The starting design was a nanobody modelled against a sugar tyrosine-protein kinase from Citrobacter amalonaticus, possibly a single domain of it.

Target: MVYRLYAEVRNEAQEKVAYFQSLYNKNDFSNMYANGTNDFQKITSKEDFFMLMRKKKEILGDFIKSDLISSNVINANVVVLTYRSTYTHYSLVEEFTLMRKDDSDKLRLGTYFIDDGGKRGKVIKL

Starting nanobody, numbered sequentially rather than by an antibody scheme: QVQLQESGGGLVQAGGSLRLSCAASGSTFNIYFMGWYRQAPGKEREFVAGIYVNGLPLYADSVKGRFTISRDNDTVYLQMNSLKPEDTAVYYCAARVLLGNFLNIAATYWGQGTQVTVSS

This is the structural model for those sequences.
Amino acid sequence: MVYRLYAEVRNEAQEKVAYFQSLYNKNDFSNMYANGTNDFQKITSKEDFFMLMRKKKEILGDFIKSDLISSNVINANVVVLTYRSTYTHYSLVEEFTLMRKDDSDKLRLGTYFIDDGGKRGKVIKL
Amino acid sequence: QVQLQESGGGLVQAGGSLRLSCAASGSTFNIYFMGWYRQAPGKEREFVAGIYVNGLPLYADSVKGRFTISRDNDTVYLQMNSLKPEDTAVYYCAARVLLGNFLNIAATYWGQGTQVTVSS
């Protein structure tokens, strides 16, 4: 009997986030958006996503590095990753939710948030 | 700025049902996600079920098919059927709130928790 392990989906989610950060640095927002889930794209128009990414680049600068704070496999198809991310101008906490329809599908971006800077998510200007 | 009030916990025999409620109050217009986490003694807090503002539900594998999340305005309900002793925990409501317009800044607010005890 062959099953996809939670460890595999957790690793796949981390690779997808790394891919998104490389696209962000290249200003390839179109491919970032194309890798959003159907529900993500219904909630966020392409124009609104591009505006968010342009503002993010203007305020934070380029992505430099990140440290994984937590990875939470909700189920075999949904992984929540929380990072301490360093950008040109800020260090902050980001949360990515990666989702897929089933184990034959690819993980895509379901939600993206910057933490508000509470106890563990302090926003640090560099 | 968001207060969460849980209710509906209690003692139930295995195979029974409970319905948890979580009412949000305060600055609720930017709530993006509401859900339930649980924590049993000696264990880490774990996600149970939640619902996005667009109605998309999420379930942990351990509760799929037994629990149903639903939302009516700023109140979230968790219908828990076919309860098992391993469902015994304190259940915490959580709300995810968007704070900023530019950068998708979000905060998480927590309830005080409600005890669910399932006897065998």
């Amino acid at each position: 009997m062959v099953y996809r392990l939670y460890a595999e989906v957790r690793n796949e989610a981390q690779e997808k986030v790394a891919y998104f950060q490389s696209l962000y640095n290249k200003n390839d927002f179109s491919n970032m958006y194309a890798n959003g889930t159907n529900d993500f794209q219904k909630i966020t128009s392409k124009e609104d996503f591009f505006m968010l990414m342009r503002k993010k680049k203007e305020i934070l600068g380029d992505f430099i590095k990140s440290d994984l704070i937590s990875s939470n496999v909700i189920n075999a198809n949904v992984v929540v990753l929380t990072y301490r991310s360093t950008y040109t101008h800020y260090s902050l906490v980001e949360e990515f939710t990666l989702m897929r329809k089933d184990d034959s599908d690819k993980l895509r971006l379901g939600t993206y948030f910057i933490d508000d800077g509470g106890k563990r998510g302090k926003v640090i200007k560099l | 700025q968001v207060q969460l009030q849980e209710s509906g916990g209690g003692l139930v025999q295995a195979g029974g049902s409970l319905r948890l409620s979580c009412a949000a109050s305060g600055s609720t217009f930017n709530i993006y996600f509401m859900g339930w986490y649980r924590q049993a003694p000696g264990k880490e807090r774990e996600f149970v079920a939640g619902i996005y503002v667009n109605g998309l539900p999420l379930y942990a594998d351990s509760v799929k098919g037994r629990f149903t999340i639903s939302r009516d305005n700023d109140t979230v309900y968790l219908q828990m059927n076919s309860l098992k002793p391993e469902d015994t925990a304190v259940y915490y409501c959580a709300a995810r709130v968007l704070l900023g317009n530019f950068l998708n800044i979000a905060a998480t607010y927590w309830g005080q928790g409600t005890q669910v005890t399932v006897s065998s």

Its CDR3 paired backbone to backbone with the target's Ile114 and Asp116 and leaned on the helix carrying Lys56 and Ile59. CDR2 and nearby framework residues lay against the target's strands, while CDR1 reached Phe113. Every structure and outcome here reflects a model's prediction of the interface, not a laboratory measurement.

Round one combined Y52H and N104Y. In CDR2, Tyr52 had rested on the target's Met99 and Thr111; in CDR3, Asn104 had touched Phe113 and hydrogen-bonded to the backbone of Tyr112 and Ile114. The variant's predicted binding trailed far behind the starting design's. It had no reliable placement, so contacts could not explain the loss.

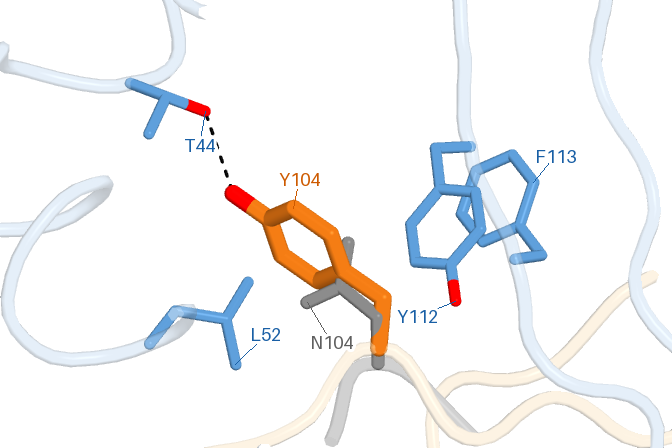
N104Y near the target's Leu52, Tyr112 and Phe113, with the old side chain gray, the new one orange and target residues blue. Dashes in these pictures mark polar contacts in a single prediction; the text goes by what most predictions agree on, which may be fewer bonds.

Round two tried L58M, Y59F and L103S. Leu58 had touched the target's Val78, Tyr59's backbone had bonded to Asn75, and Leu103 had lain against Lys56 and Ile59. In a word, the prediction was worse, and greatly so. No convincing complex emerged; serine may have offered the helix too little hydrophobic surface.

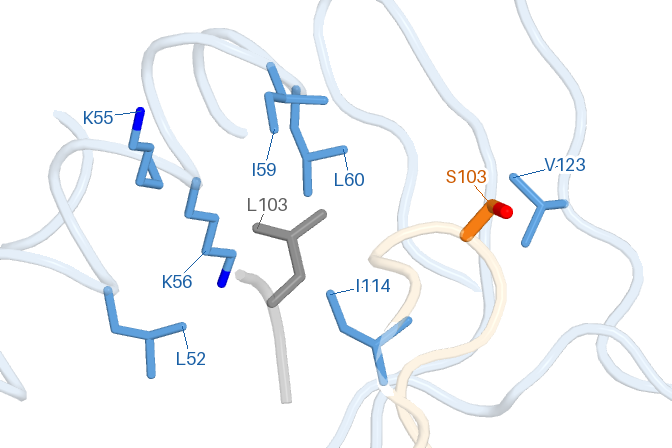
L103S, laid onto the earlier pose, near the target's Lys55, Lys56 and Ile59.

Round three brought Y32R, F33I and A107R. Tyr32 had contacted the target's Phe113, Phe33 had no steady partner, and Ala107 had touched Asp116. The trio was expected to improve binding greatly and became the working design. Arg107 formed a salt bridge with Asp116, and the nanobody's Arg32, Ile33 and Arg96 all met Phe113, though Asn104 left it. Asn54 gained a hydrogen bond to the target's Asp39. Charge pairing plausibly helped, but no mutation was isolated.

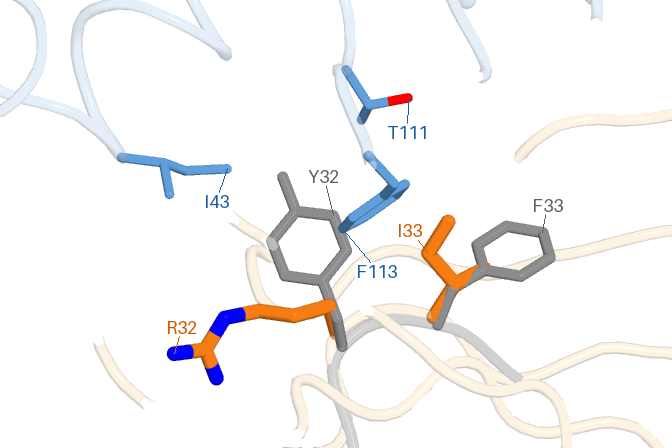
Y32R and F33I near the target's Ile43, Thr111 and Phe113.

Round four paired L103I with I105W. Leu103 had nestled against the target's Lys55, Lys56 and Ile59, and Ile105 against Ile114 and Asp116. Predicted binding fell far short of the working design's, with no dependable pose. Altered branching or the bulky indole may have crowded the paired backbones.

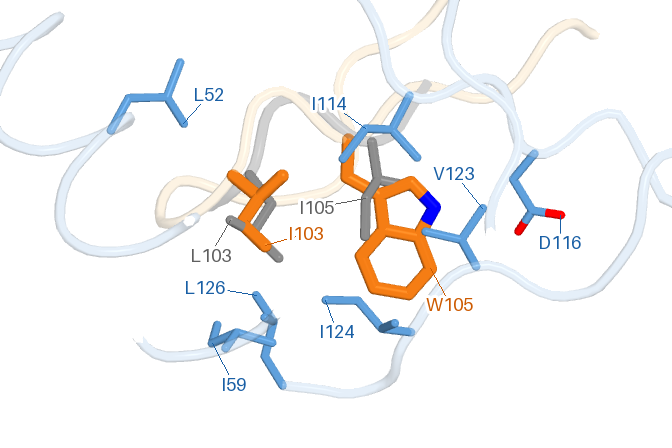
L103I and I105W near the target's Ile59, Ile114 and Asp116.

Round five introduced Y52D, L56E and F102H. Tyr52 had covered the target's Met99 and Thr111, Leu56 had touched Asp39, and Phe102 had met Lys55 and Ile59. My summary of the prediction would be much worse. The model could not settle on a complex, perhaps because the new carboxylates would lie near the acidic Asp39.

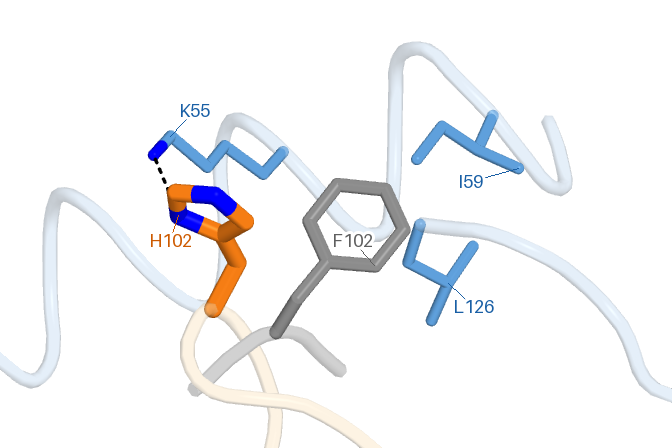
F102H near the target's Lys55, Ile59 and Leu126.

Round six made N54S and F102E. Asn54 had hydrogen-bonded to the target's Asp39 and touched Ile43, while Phe102 had leaned on Lys55 and Ile59. The pair was expected to strengthen binding and was carried forward. Ser54 kept the hydrogen bond with a smaller side chain, and Glu102 kept the Lys55 contact while leaving Ile59. An acid beside that lysine probably suited the site, though serine may share the credit.

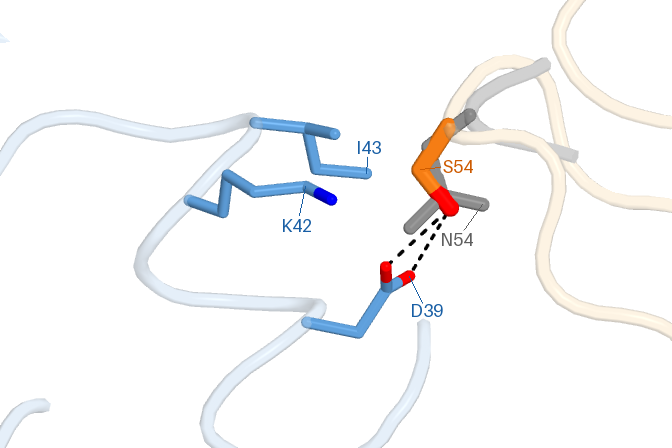
N54S near the target's Asp39, Lys42 and Ile43.

Round seven tested L56R, E102F and R107A. Leu56 had touched the target's Asp39, Glu102 had met Lys55, and Arg107 had bridged to Asp116. Modelled binding lagged far behind the working design's, and the placement was unreliable. Removing both charges that complemented the target may have contributed, as may the arginine in CDR2.

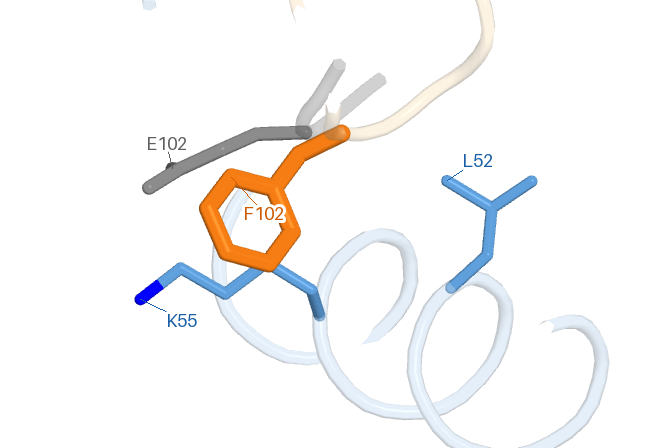
E102F near the target's Leu52 and Lys55.

Round eight combined S54R, L103R and R107K. Ser54 had bonded to the target's Asp39, Leu103 had lain along Lys55, Lys56 and Ile59, and Arg107 had paired with Asp116. The short verdict on predicted binding was far worse. Without a trustworthy pose, I could only suspect that Arg103 clashed in charge with the target's lysines, or that Arg54 was too large.

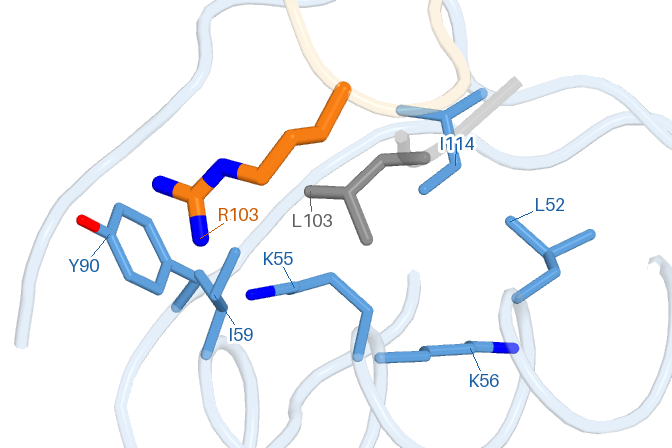
L103R, laid onto the earlier pose, near the target's Lys55, Lys56 and Ile59.

Round nine changed CDR2 with Y52Q, V53A and L56M. Tyr52 had rested on the target's Met99 and Thr111, Val53 had grazed Ile43, and Leu56 had touched Asp39. These mutations were expected to weaken binding. Gln52 only brushed the surface, Ala53 had no steady partner, and framework Asp61 lost its hydrogen bond to the target's Ala76 backbone. Met56 reached Met99 as well as Asp39, but apparently could not offset the thinner packing nearby.

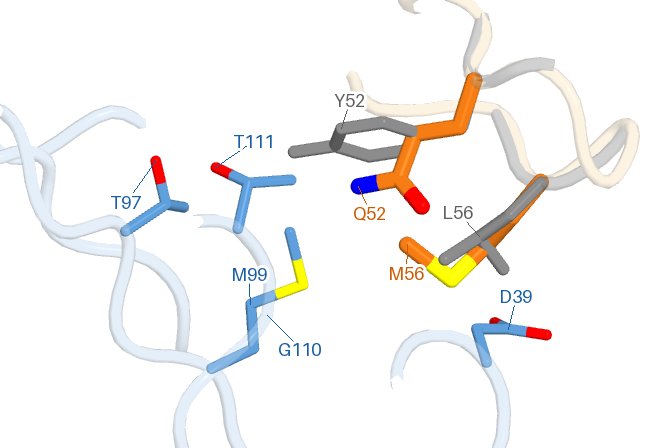
Y52Q and L56M near the target's Asp39, Met99 and Thr111.

Round ten tried L103F and A106N. Leu103 had sat against the target's helix, while Ala106 had touched Phe113 and paired with the backbone of Ile114 and Asp116. Predicted binding dropped well below the working design's, a large loss with no credible pose. Either larger side chain might have pushed CDR3 off the strand.

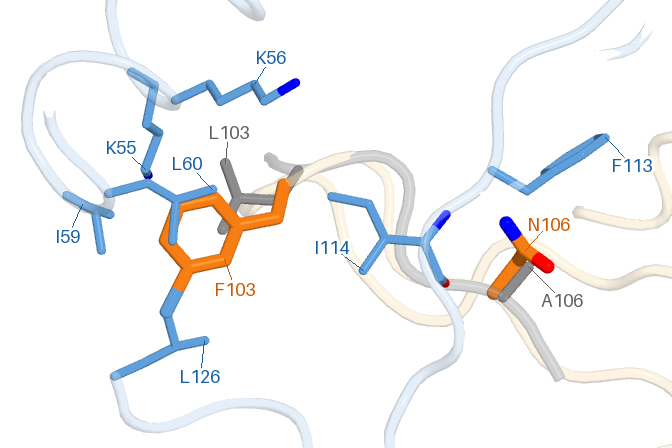
L103F and A106N near the target's Ile59, Phe113 and Ile114.

Round eleven introduced Y52L, R96K and G100N. Tyr52 had contacted the target's Met99 and Thr111, Arg96 had bridged to Glu95 and touched Phe113, and Gly100 had no steady partner. In one word, the prediction was better, and this became the working design. Lys96 preserved both interactions, and Asn100 stayed unengaged. The nanobody's Leu52 kept Thr111, while Leu58 shifted from Ile74 to Met99 and Ser54 reached Ile43. Ile33 lost Phe113, and Asp61 lost its Ala76 bond. A compact hydrophobic residue perhaps let CDR2 settle better, though the mutations could not be separated.

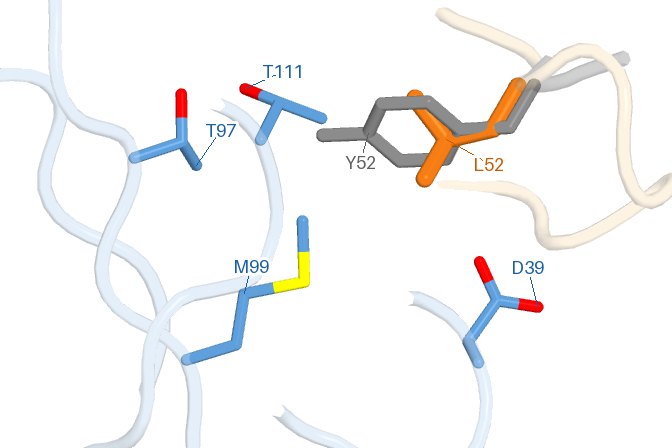
Y52L near the target's Asp39, Met99 and Thr111.

Round twelve made L52P, L58Y and L103F. The nanobody's Leu52 had touched the target's Thr111, Leu58 had covered Val78 and Met99, and Leu103 had met Lys55, Lys56 and Ile59. The set was expected to weaken binding severely. Tyr58 kept its partners, but Phe103 lost Lys56, Pro52 had no steady contact, and both Ser54 and Leu56 left the target's Asp39. Proline may have distorted CDR2.

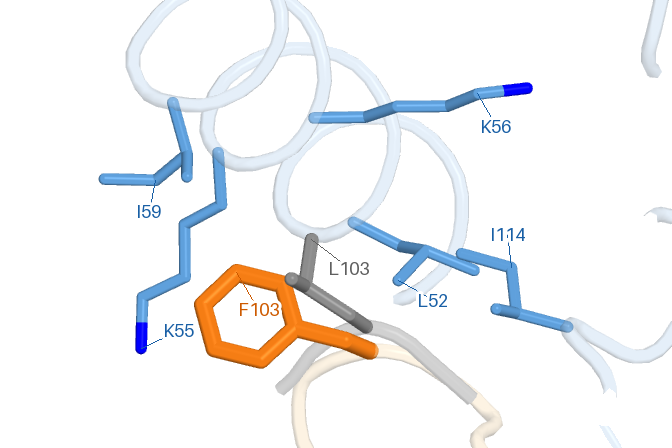
L103F near the target's Lys55, Lys56 and Ile59.

Round thirteen brought V53L, L103K and N104Y. Val53 had touched the target's Ile43, and Leu103 its helix. Asn104 had contacted the target's Leu52 and bonded to the backbone of Tyr112 and Ile114. Computed binding trailed the working design's. Leu53 kept Ile43, and Tyr104 kept the backbone pairing but lost the Tyr112 hydrogen bond. Lys103 touched only the target's Leu52, and Glu102 left Lys55. Charge repulsion may have loosened the helix contact, outweighing packing gained by CDR1 and CDR2.

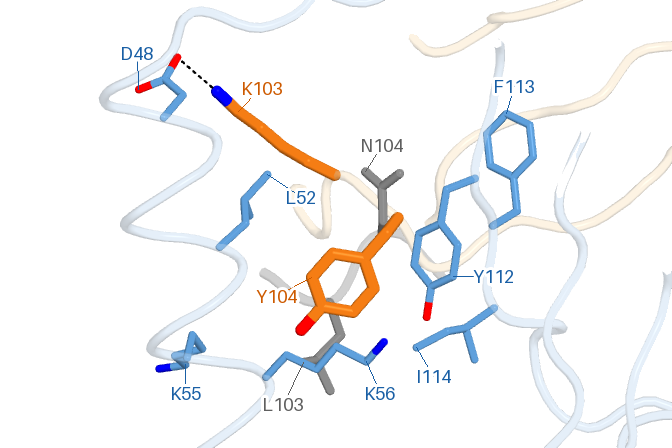
N104Y and L103K near the target's Leu52, Lys55, Lys56 and Tyr112.

Round fourteen tested S54K, E102Y and L103M. Ser54 had bonded to the target's Asp39 and touched Ile43, Glu102 had by now formed a salt bridge with Lys55, and Leu103 had lain on the same helix. I would sum up the prediction as far worse. Met103 additionally reached Leu60, and Tyr102 met Lys55 and Ile59, but the salt bridge vanished. Lys54 kept only Ile43, and the nanobody's Leu52 left Thr111. The extra packing seemingly could not replace the polar interactions.

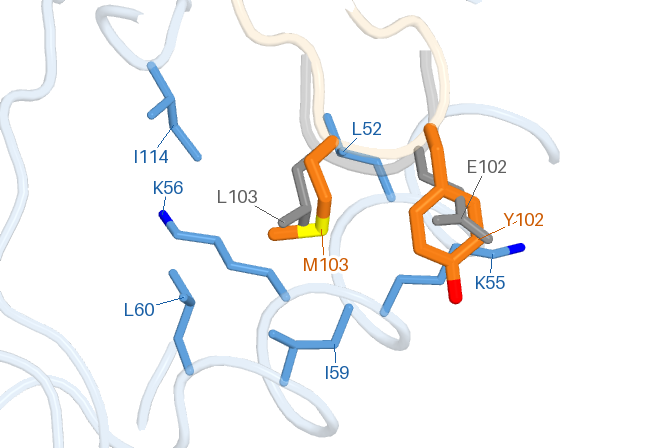
L103M and E102Y near the target's Lys55, Ile59 and Leu60.

Round fifteen paired R32K with R107K. Arg32 had rested on the target's Phe113, and Arg107 had bridged to Asp116. These mutations were expected to leave binding about as it was, and the working design stayed. Both lysines kept their partners, although the salt bridge disappeared, suggesting that nearby positive charge might suffice.

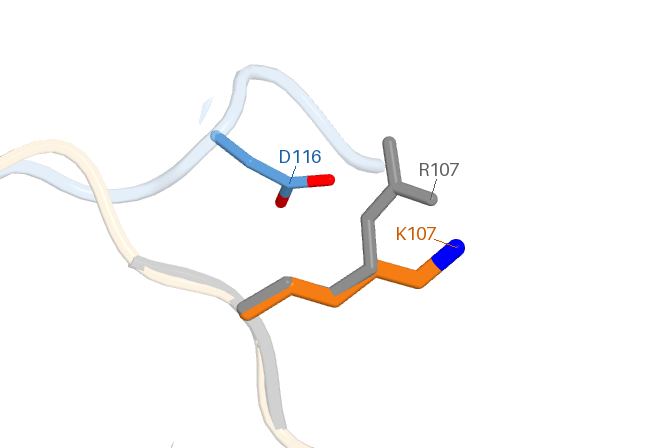
R107K near the target's Asp116.

The best design overall came from round eleven and carried Y32R, F33I, Y52L, N54S, R96K, G100N, F102E and A107R. Its interface was confidently modelled, and its predicted binding far exceeded that of the starting design.

Final nanobody: QVQLQESGGGLVQAGGSLRLSCAASGSTFNIRIMGWYRQAPGKEREFVAGILVSGLPLYADSVKGRFTISRDNDTVYLQMNSLKPEDTAVYYCAAKVLLNNELNIARTYWGQGTQVTVSS

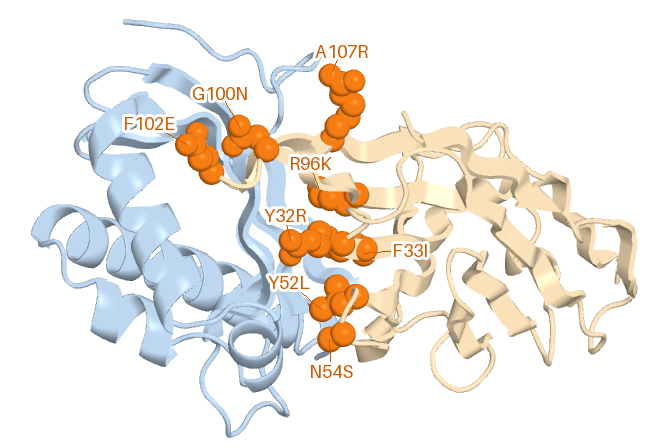
The final complex, with the target pale blue, the nanobody pale orange and side chains that differ from the start shown as orange spheres.

The predictions favored a CDR3 whose Asn104, Ile105 and Ala106 lay along the target's Tyr112 to Asp116, with Leu103 against the helix. Every variant replacing that leucine fared worse, though each carried other mutations. Complementary charges suited the surroundings: an acid at nanobody position 102 for Lys55, and basic residues at 96 and 107 for Glu95 and Asp116. At position 32, arginine or lysine could rest on the target's Phe113.

In CDR2, they favored leucine at 52 over Thr111, a small hydrogen-bonding residue at 54 for Asp39, and hydrophobic side chains at 53, 56 and 58, with framework Phe47 and Asp61 retained against the target's Ile74 and Tyr6. The combinations to avoid were those with polar residues or proline at 52, long basic residues at 54, charges at 56, positive charge at 103, or added bulk at 104 to 106.